The target is the mannitol-specific phosphotransferase enzyme IIA component from Mycoplasma.

Target sequence: MLETKNIYKKIYLNKTFNSKQECLDYLKELLKQENVSLEYIDSINKREEDCSFNIGSKIAIPHGIYEGMLSLKNSLIVVIHLQKPLIWDNSEVQLVIGLALKQEDQIDMLQNIAINAMNDDLFNDLLKNPTIDKVISFCTKQ

Starting nanobody, numbered sequentially rather than by an antibody scheme: DVQLQESGGGLVQAGGSLRLSCAASGSEFFLFTEGWWRQAPGKEREFVARIFGGIIIQLADSVKGRFTISIDSAENTLALQMNRLKPEDTAVYYCFADIFGSYWGQGTQVTVSS

Predicted starting complex, target first:
Amino acid sequence: MLETKNIYKKIYLNKTFNSKQECLDYLKELLKQENVSLEYIDSINKREEDCSFNIGSKIAIPHGIYEGMLSLKNSLIVVIHLQKPLIWDNSEVQLVIGLALKQEDQIDMLQNIAINAMNDDLFNDLLKNPTIDKVISFCTKQ
Amino acid sequence: DVQLQESGGGLVQAGGSLRLSCAASGSEFFLFTEGWWRQAPGKEREFVARIFGGIIIQLADSVKGRFTISIDSAENTLALQMNRLKPEDTAVYYCFADIFGSYWGQGTQVTVSS
């Protein structure tokens, strides 16, 4: 049987928040709507206490502590594009990628994000002129 | 169970160099983020350097141009090259990895004499 990777993507464009915590609260409600376990969702704030979700390049990657707390049949990312940059700790963030990934999907997804974030022309175009197709392309292998 | 072990600390004169290494067992370093924090006596732990996905690097302002972070995937180690060391760099240096949770090493002492 050929392996099939089916990562669900829920994409929200041109959102505006007044603070990091407003954005995180919005993300948590979206994860809850997608039936991500409350234990995983509740661990998100604790995880950020050790290391900011702001990875640089205007991207934040909120996630919880244990994949084992996930009860999802398929991996999920929730992508929130911000209409205007938001100060997230010490620098601006404009793309927020909430991760609820099963172990087998983690390496490829993280590599795709890191590689595509370094393509300044394509990423700046995504931030200025967001579309669902551009976000999907950003999260997949180029 | 993930375990992190630092090595390479020691005593060095100001202006000198040290290379810290962090070995991981139980997982690989390329998952989320890994890096170095330090804690001087009587101070809170502070960020030094981190790398995301083996590619995106962040450095504290106080170490830019002097410190370099890297991953050796063949050895599964995280390294911090520290050049032009100052007495202010004196601290216990902790390796950190986010591998489905927060994992910290036990720390290695770096002492920079004037």

All structures and outcomes here are computed, and none has been tested in the laboratory.

Round 1. What happens when the binder takes Q58H and S102L together? Q58, in CDR2, hydrogen-bonds to the backbone of target N54 and touches target I55. S102, in CDR3, hydrogen-bonds to target D50.

Result: The pair scores below the starting design, which remains the running best. H58 finds no stable contact, and L102 touches D50 but cannot hydrogen-bond to it. Either lost bond could account for the drop.

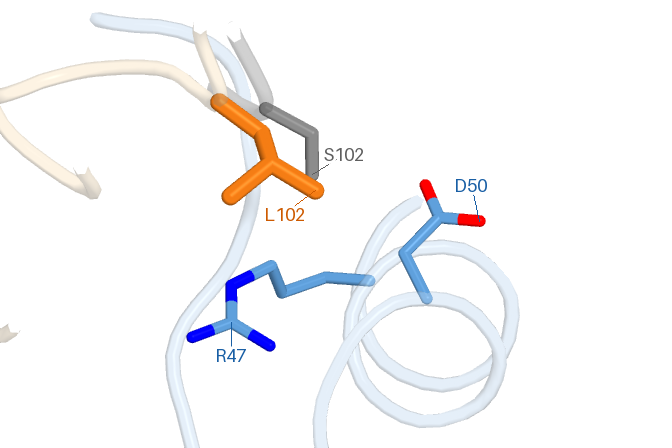
S102L near target R47 and D50, with the old side chain gray, the new one orange and target residues blue. These views use one predicted model apiece and draw its polar contacts as dashes; some don't hold up in repeat predictions, and the text doesn't count them.

Round 2. What does G53K do in CDR2, where the binder's glycine only grazes target A114?

Result: Predicted affinity is about the same, and the swap is not kept. K53 reaches target L110, Q111 and A114, so there seems to be room for a long side chain, but little reward.

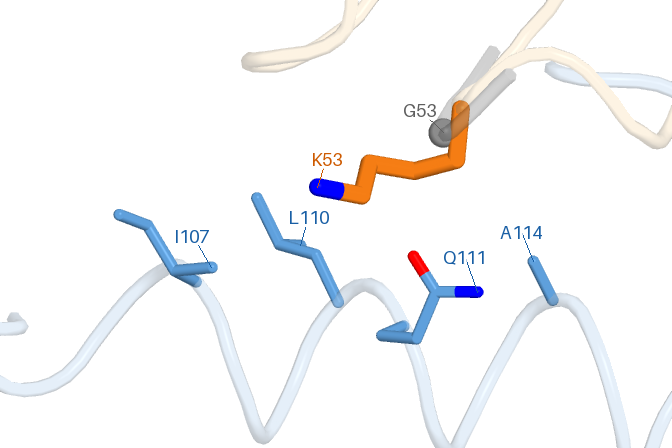
G53K beside target I107, L110, Q111 and A114.

Round 3. How does the binder fare with I55R and F100L? Its I55, in CDR2, rests against target A114, I115 and M118, while F100, in CDR3, meets target E67 and Q106.

Result: Predicted affinity is lower, so both are dropped. R55 keeps A114 and I115 but loses M118, and L100 trades Q106 for Q103. A charge may suit that nonpolar helical patch poorly, though this round cannot separate the swaps.

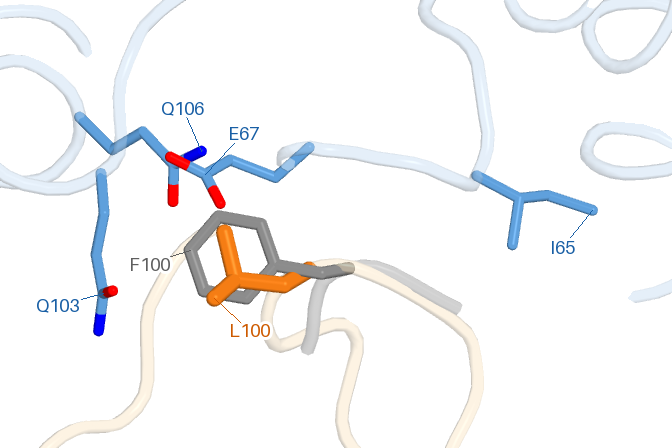
F100L among target I65, E67, Q103 and Q106.

Round 4. Binder L31, in CDR1, lightly brushes target L110. What comes of L31Q?

Result: The swap is predicted to be harmless, with no gain, and L31 stays. Q31 lies against target I107. That a polar residue serves about as well suggests a position at the rim of the interface.

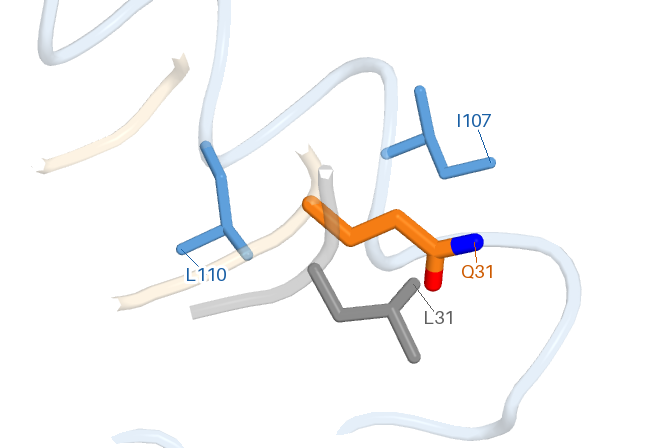
L31Q near target I107 and L110.

Round 5. Binder F52, in CDR2, sits among target I55, I61, L110, I113 and A114. What is the effect of F52M?

Result: It scores far below the running best and is discarded. The complex can no longer be modelled reliably, so new contacts cannot be described. Methionine is also hydrophobic, which suggests that this pocket needs the bulk and rigid shape of the ring.

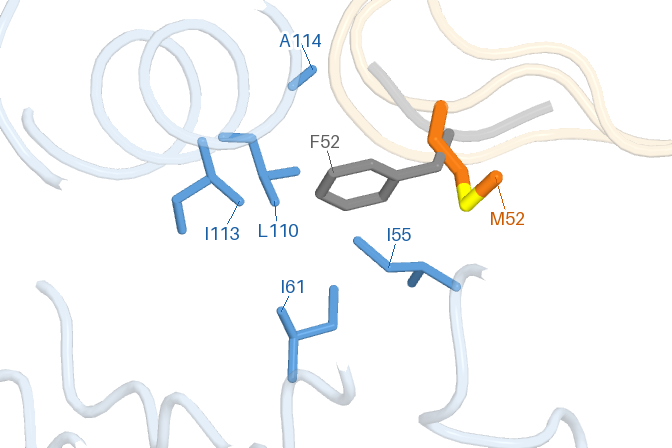
F52M with target I55, I61, L110, I113 and A114.

Round 6. What follows from combining G53M with D98E? Binder G53 skims target A114, and D98, in CDR3, forms a salt bridge with target R47 and a hydrogen bond with target H63.

Result: The design scores level with the running best, and neither swap is kept. M53 reaches target L110, Q111 and A114, as lysine did. E98 preserves the salt bridge and hydrogen bond, so the acidic group probably matters more than its reach.

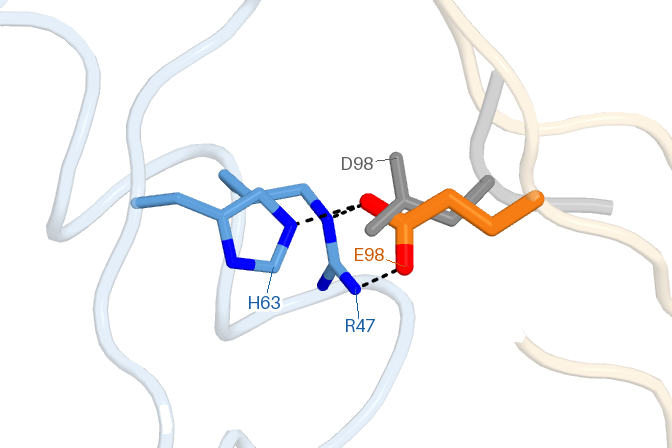
D98E facing target R47 and H63.

Round 7. How do I56L and Q58H work together in CDR2? Binder I56 touches target I55 and A114, and Q58 bonds to the backbone of target N54.

Result: The pair scores above the starting design and becomes the running best. L56 keeps only A114, while H58 lies against target G56 and hydrogen-bonds to the backbones of target I55 and S57 and to the S57 side chain. Binder R50 shifts its bonding from the backbone of target S52 and N54 to that of target I55. This rearranged network plausibly explains the gain. Histidine made no such bonds in round 1, so it may depend on L56, but neither swap is tested alone.

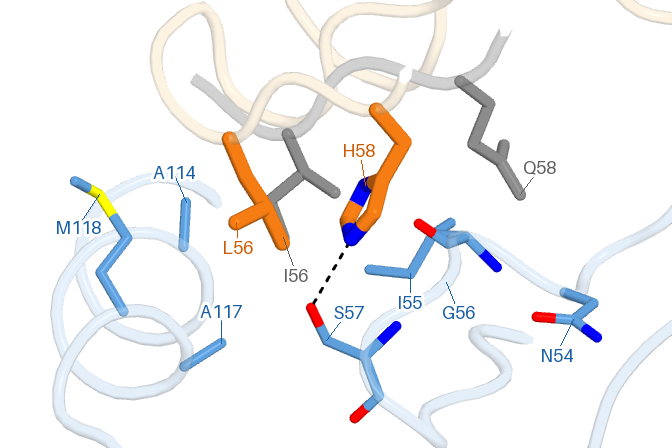
I56L and Q58H with target N54, I55, G56, S57, A114, A117 and M118.

Round 8. With L56 and H58 carried forward, binder L31 rests against target I107. What does L31E change?

Result: Predicted affinity hardly moves, and the leucine stays. E31 still touches I107. Like glutamine before it, glutamate is tolerated, as would be expected at a partly exposed position.

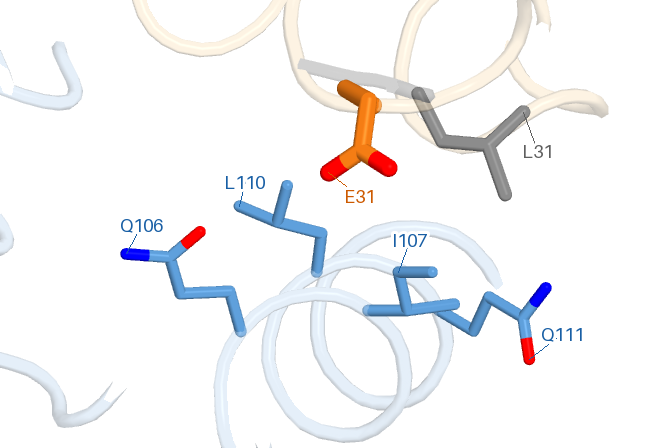
L31E near target Q106, I107, L110 and Q111.

Round 9. What about F30S in CDR1, where the binder's phenylalanine makes only glancing contact with target I107?

Result: The swap is predicted to be neutral and is not adopted. S30 just brushes target I107 and L110, so the ring apparently contributes little.

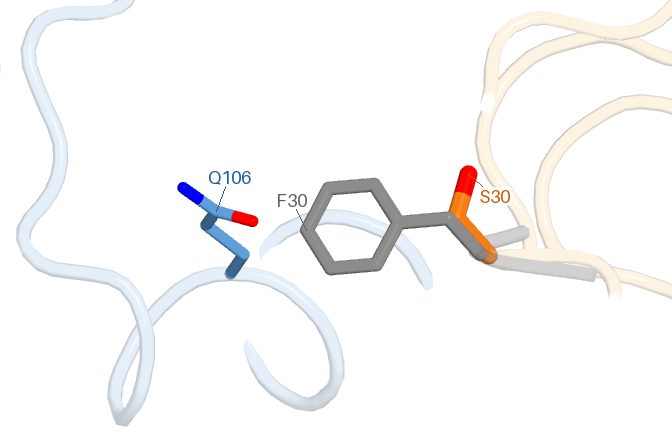
F30S shown with target Q106.

Round 10. What do F96L and S102D do in CDR3? Binder F96 leans on target C51, and in the running best S102 hydrogen-bonds to target R47 and D50.

Result: Together they are predicted to be harmful, and both are dropped. L96 still touches C51. D102 gains a salt bridge with R47 and a bond to the C51 backbone, but brings its negative charge close to D50. Repulsion may outweigh the new bonds, although the smaller residue at 96 could also be responsible.

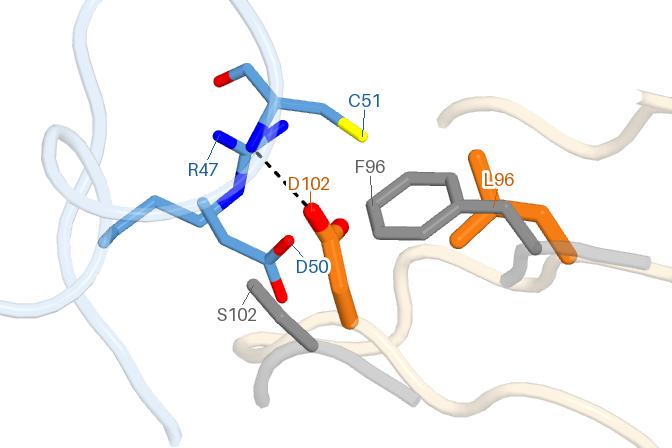
S102D and F96L beside target R47, D50 and C51.

Round 11. Binder F30 still only skims target I107. How does F30R compare?

Result: Predicted affinity is higher, and R30 joins L56 and H58 in the running best. The arginine merely brushes target Q103, Q106, I107 and L110, so the contacts do not explain the gain. Since serine made no difference, removing the ring is unlikely to be the whole reason.

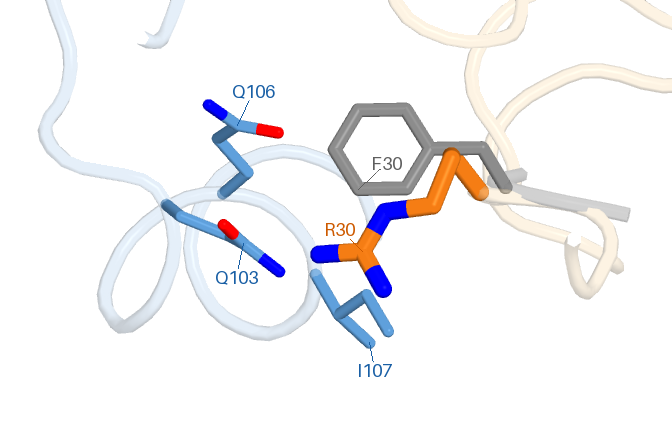
F30R near target Q103, Q106 and I107.

Round 12. What happens with H58L and F96W? Binder H58 hydrogen-bonds to target I55 and S57, and F96 touches target C51.

Result: The pair scores far below the running best and is set aside. L58 loses the hydrogen bonds and scarcely reaches target G56, while W96 keeps C51. The missing bonds are the likeliest cause, but the bulkier tryptophan may share the blame.

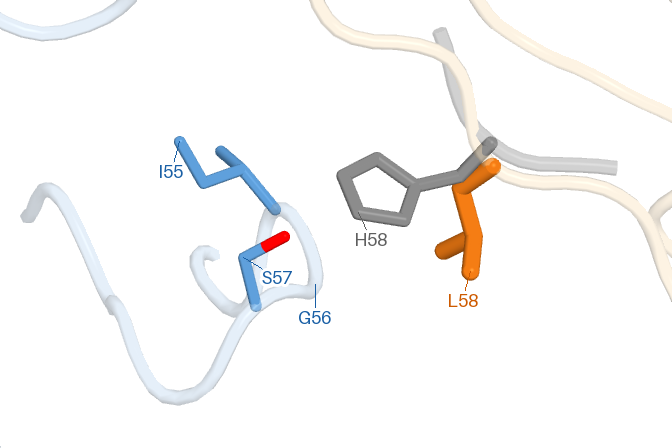
H58L beside target I55, G56 and S57.

Round 13. What does S102L do by itself, replacing the binder serine that hydrogen-bonds to target D50?

Result: It is predicted to be harmful, so the serine stays. L102 touches target R47, D50 and C51, but the hydrogen bond is gone. A nonpolar side chain probably fits badly among these charges, which could also account for round 1.

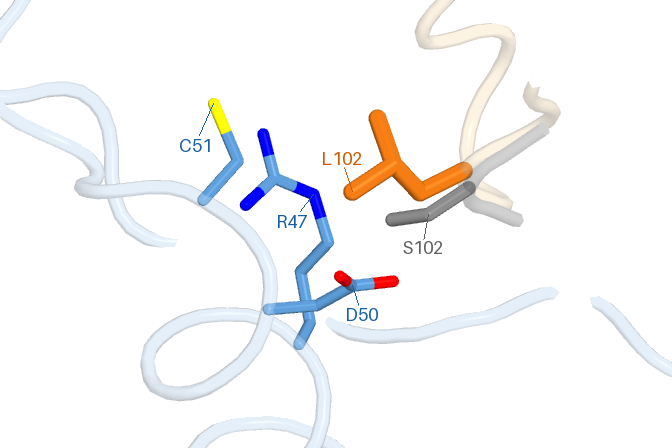
S102L among target R47, D50 and C51.

Round 14. How do G53M and I55R behave as a pair? Binder G53 lies just within reach of target L110, Q111 and A114, and binder I55 rests on target A114, I115 and M118.

Result: The design scores below the running best, and neither swap is kept. M53 makes fuller contact with the same neighbors, while R55 again loses M118. G53M was tolerated alongside D98E, and both designs containing R55 fall back, so arginine is the likelier cause.

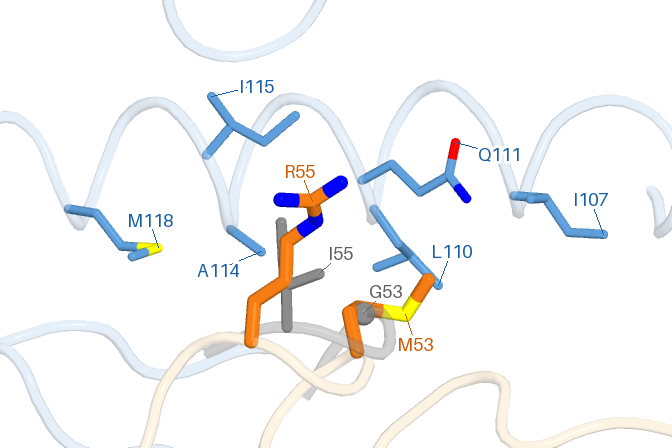
I55R and G53M with target I107, L110, Q111, A114, I115 and M118.

Round 15. Binder F100 now touches target E67 and Q103. What is the effect of F100L alone?

Result: Predicted affinity is essentially unchanged, and F100 is retained. L100 settles against target Y66 instead, suggesting an adaptable position. This also points toward I55R as the problem in round 3, although the surrounding design differed.

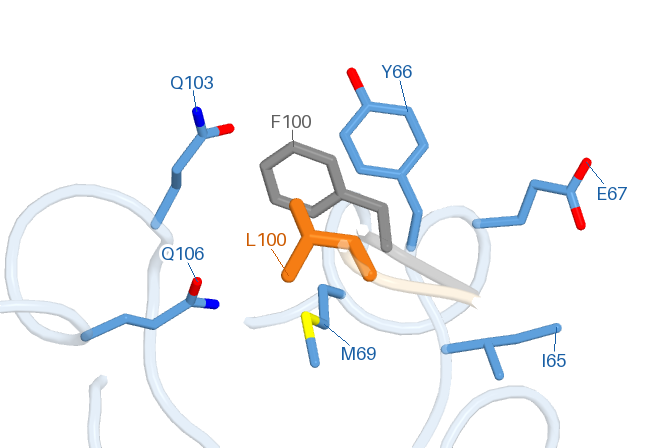
F100L with target I65, Y66, E67, M69, Q103 and Q106.

The overall best design comes from round 11 and carries F30R, I56L and Q58H. It scores above the start, and its interface is predicted with confidence.

Final sequence: DVQLQESGGGLVQAGGSLRLSCAASGSEFRLFTEGWWRQAPGKEREFVARIFGGILIHLADSVKGRFTISIDSAENTLALQMNRLKPEDTAVYYCFADIFGSYWGQGTQVTVSS

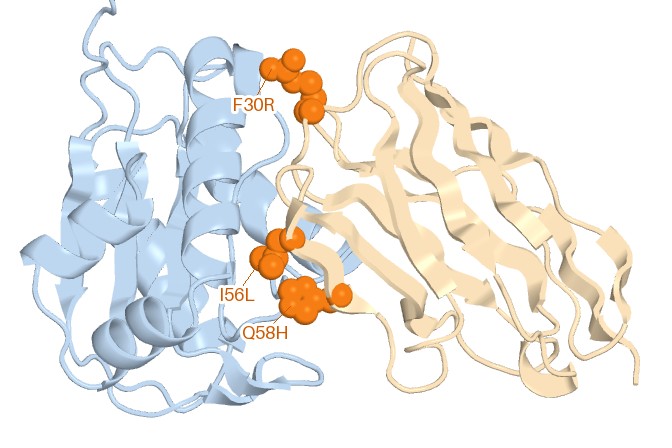
The whole final complex, with the target pale blue, the binder pale orange and the changed side chains as orange spheres.

What does this target want from a binder? The predictions favor a hydrophobic center with well-matched polar groups around it. Binder F52 fills the pocket formed by target I55, I61, L110, I113 and A114, and even methionine is a poor substitute. Binder I55 and L56 supply aliphatic side chains for the helix around target A114 and M118. Binder F32 covers target H63, Q106 and L110, and W37 and F96 meet target C51, though none of these is varied alone.

On the polar side, the predictions favor H58, paired with L56, bonding alongside binder R50 to the target loop from I55 to S57. An acid at binder position 98 suits target R47 and H63, and a small, neutral hydrogen-bond donor at 102 suits target D50. Arginine is favored at binder position 30 for unclear reasons, while positions 31, 53 and 100 tolerate the swaps tried without a gain.

The predictions argue against losing the ring at binder position 52 or placing leucine at 102. Less firmly, because these swaps came in pairs, they also argue against arginine at 55, leucine at 58 and an acid at 102.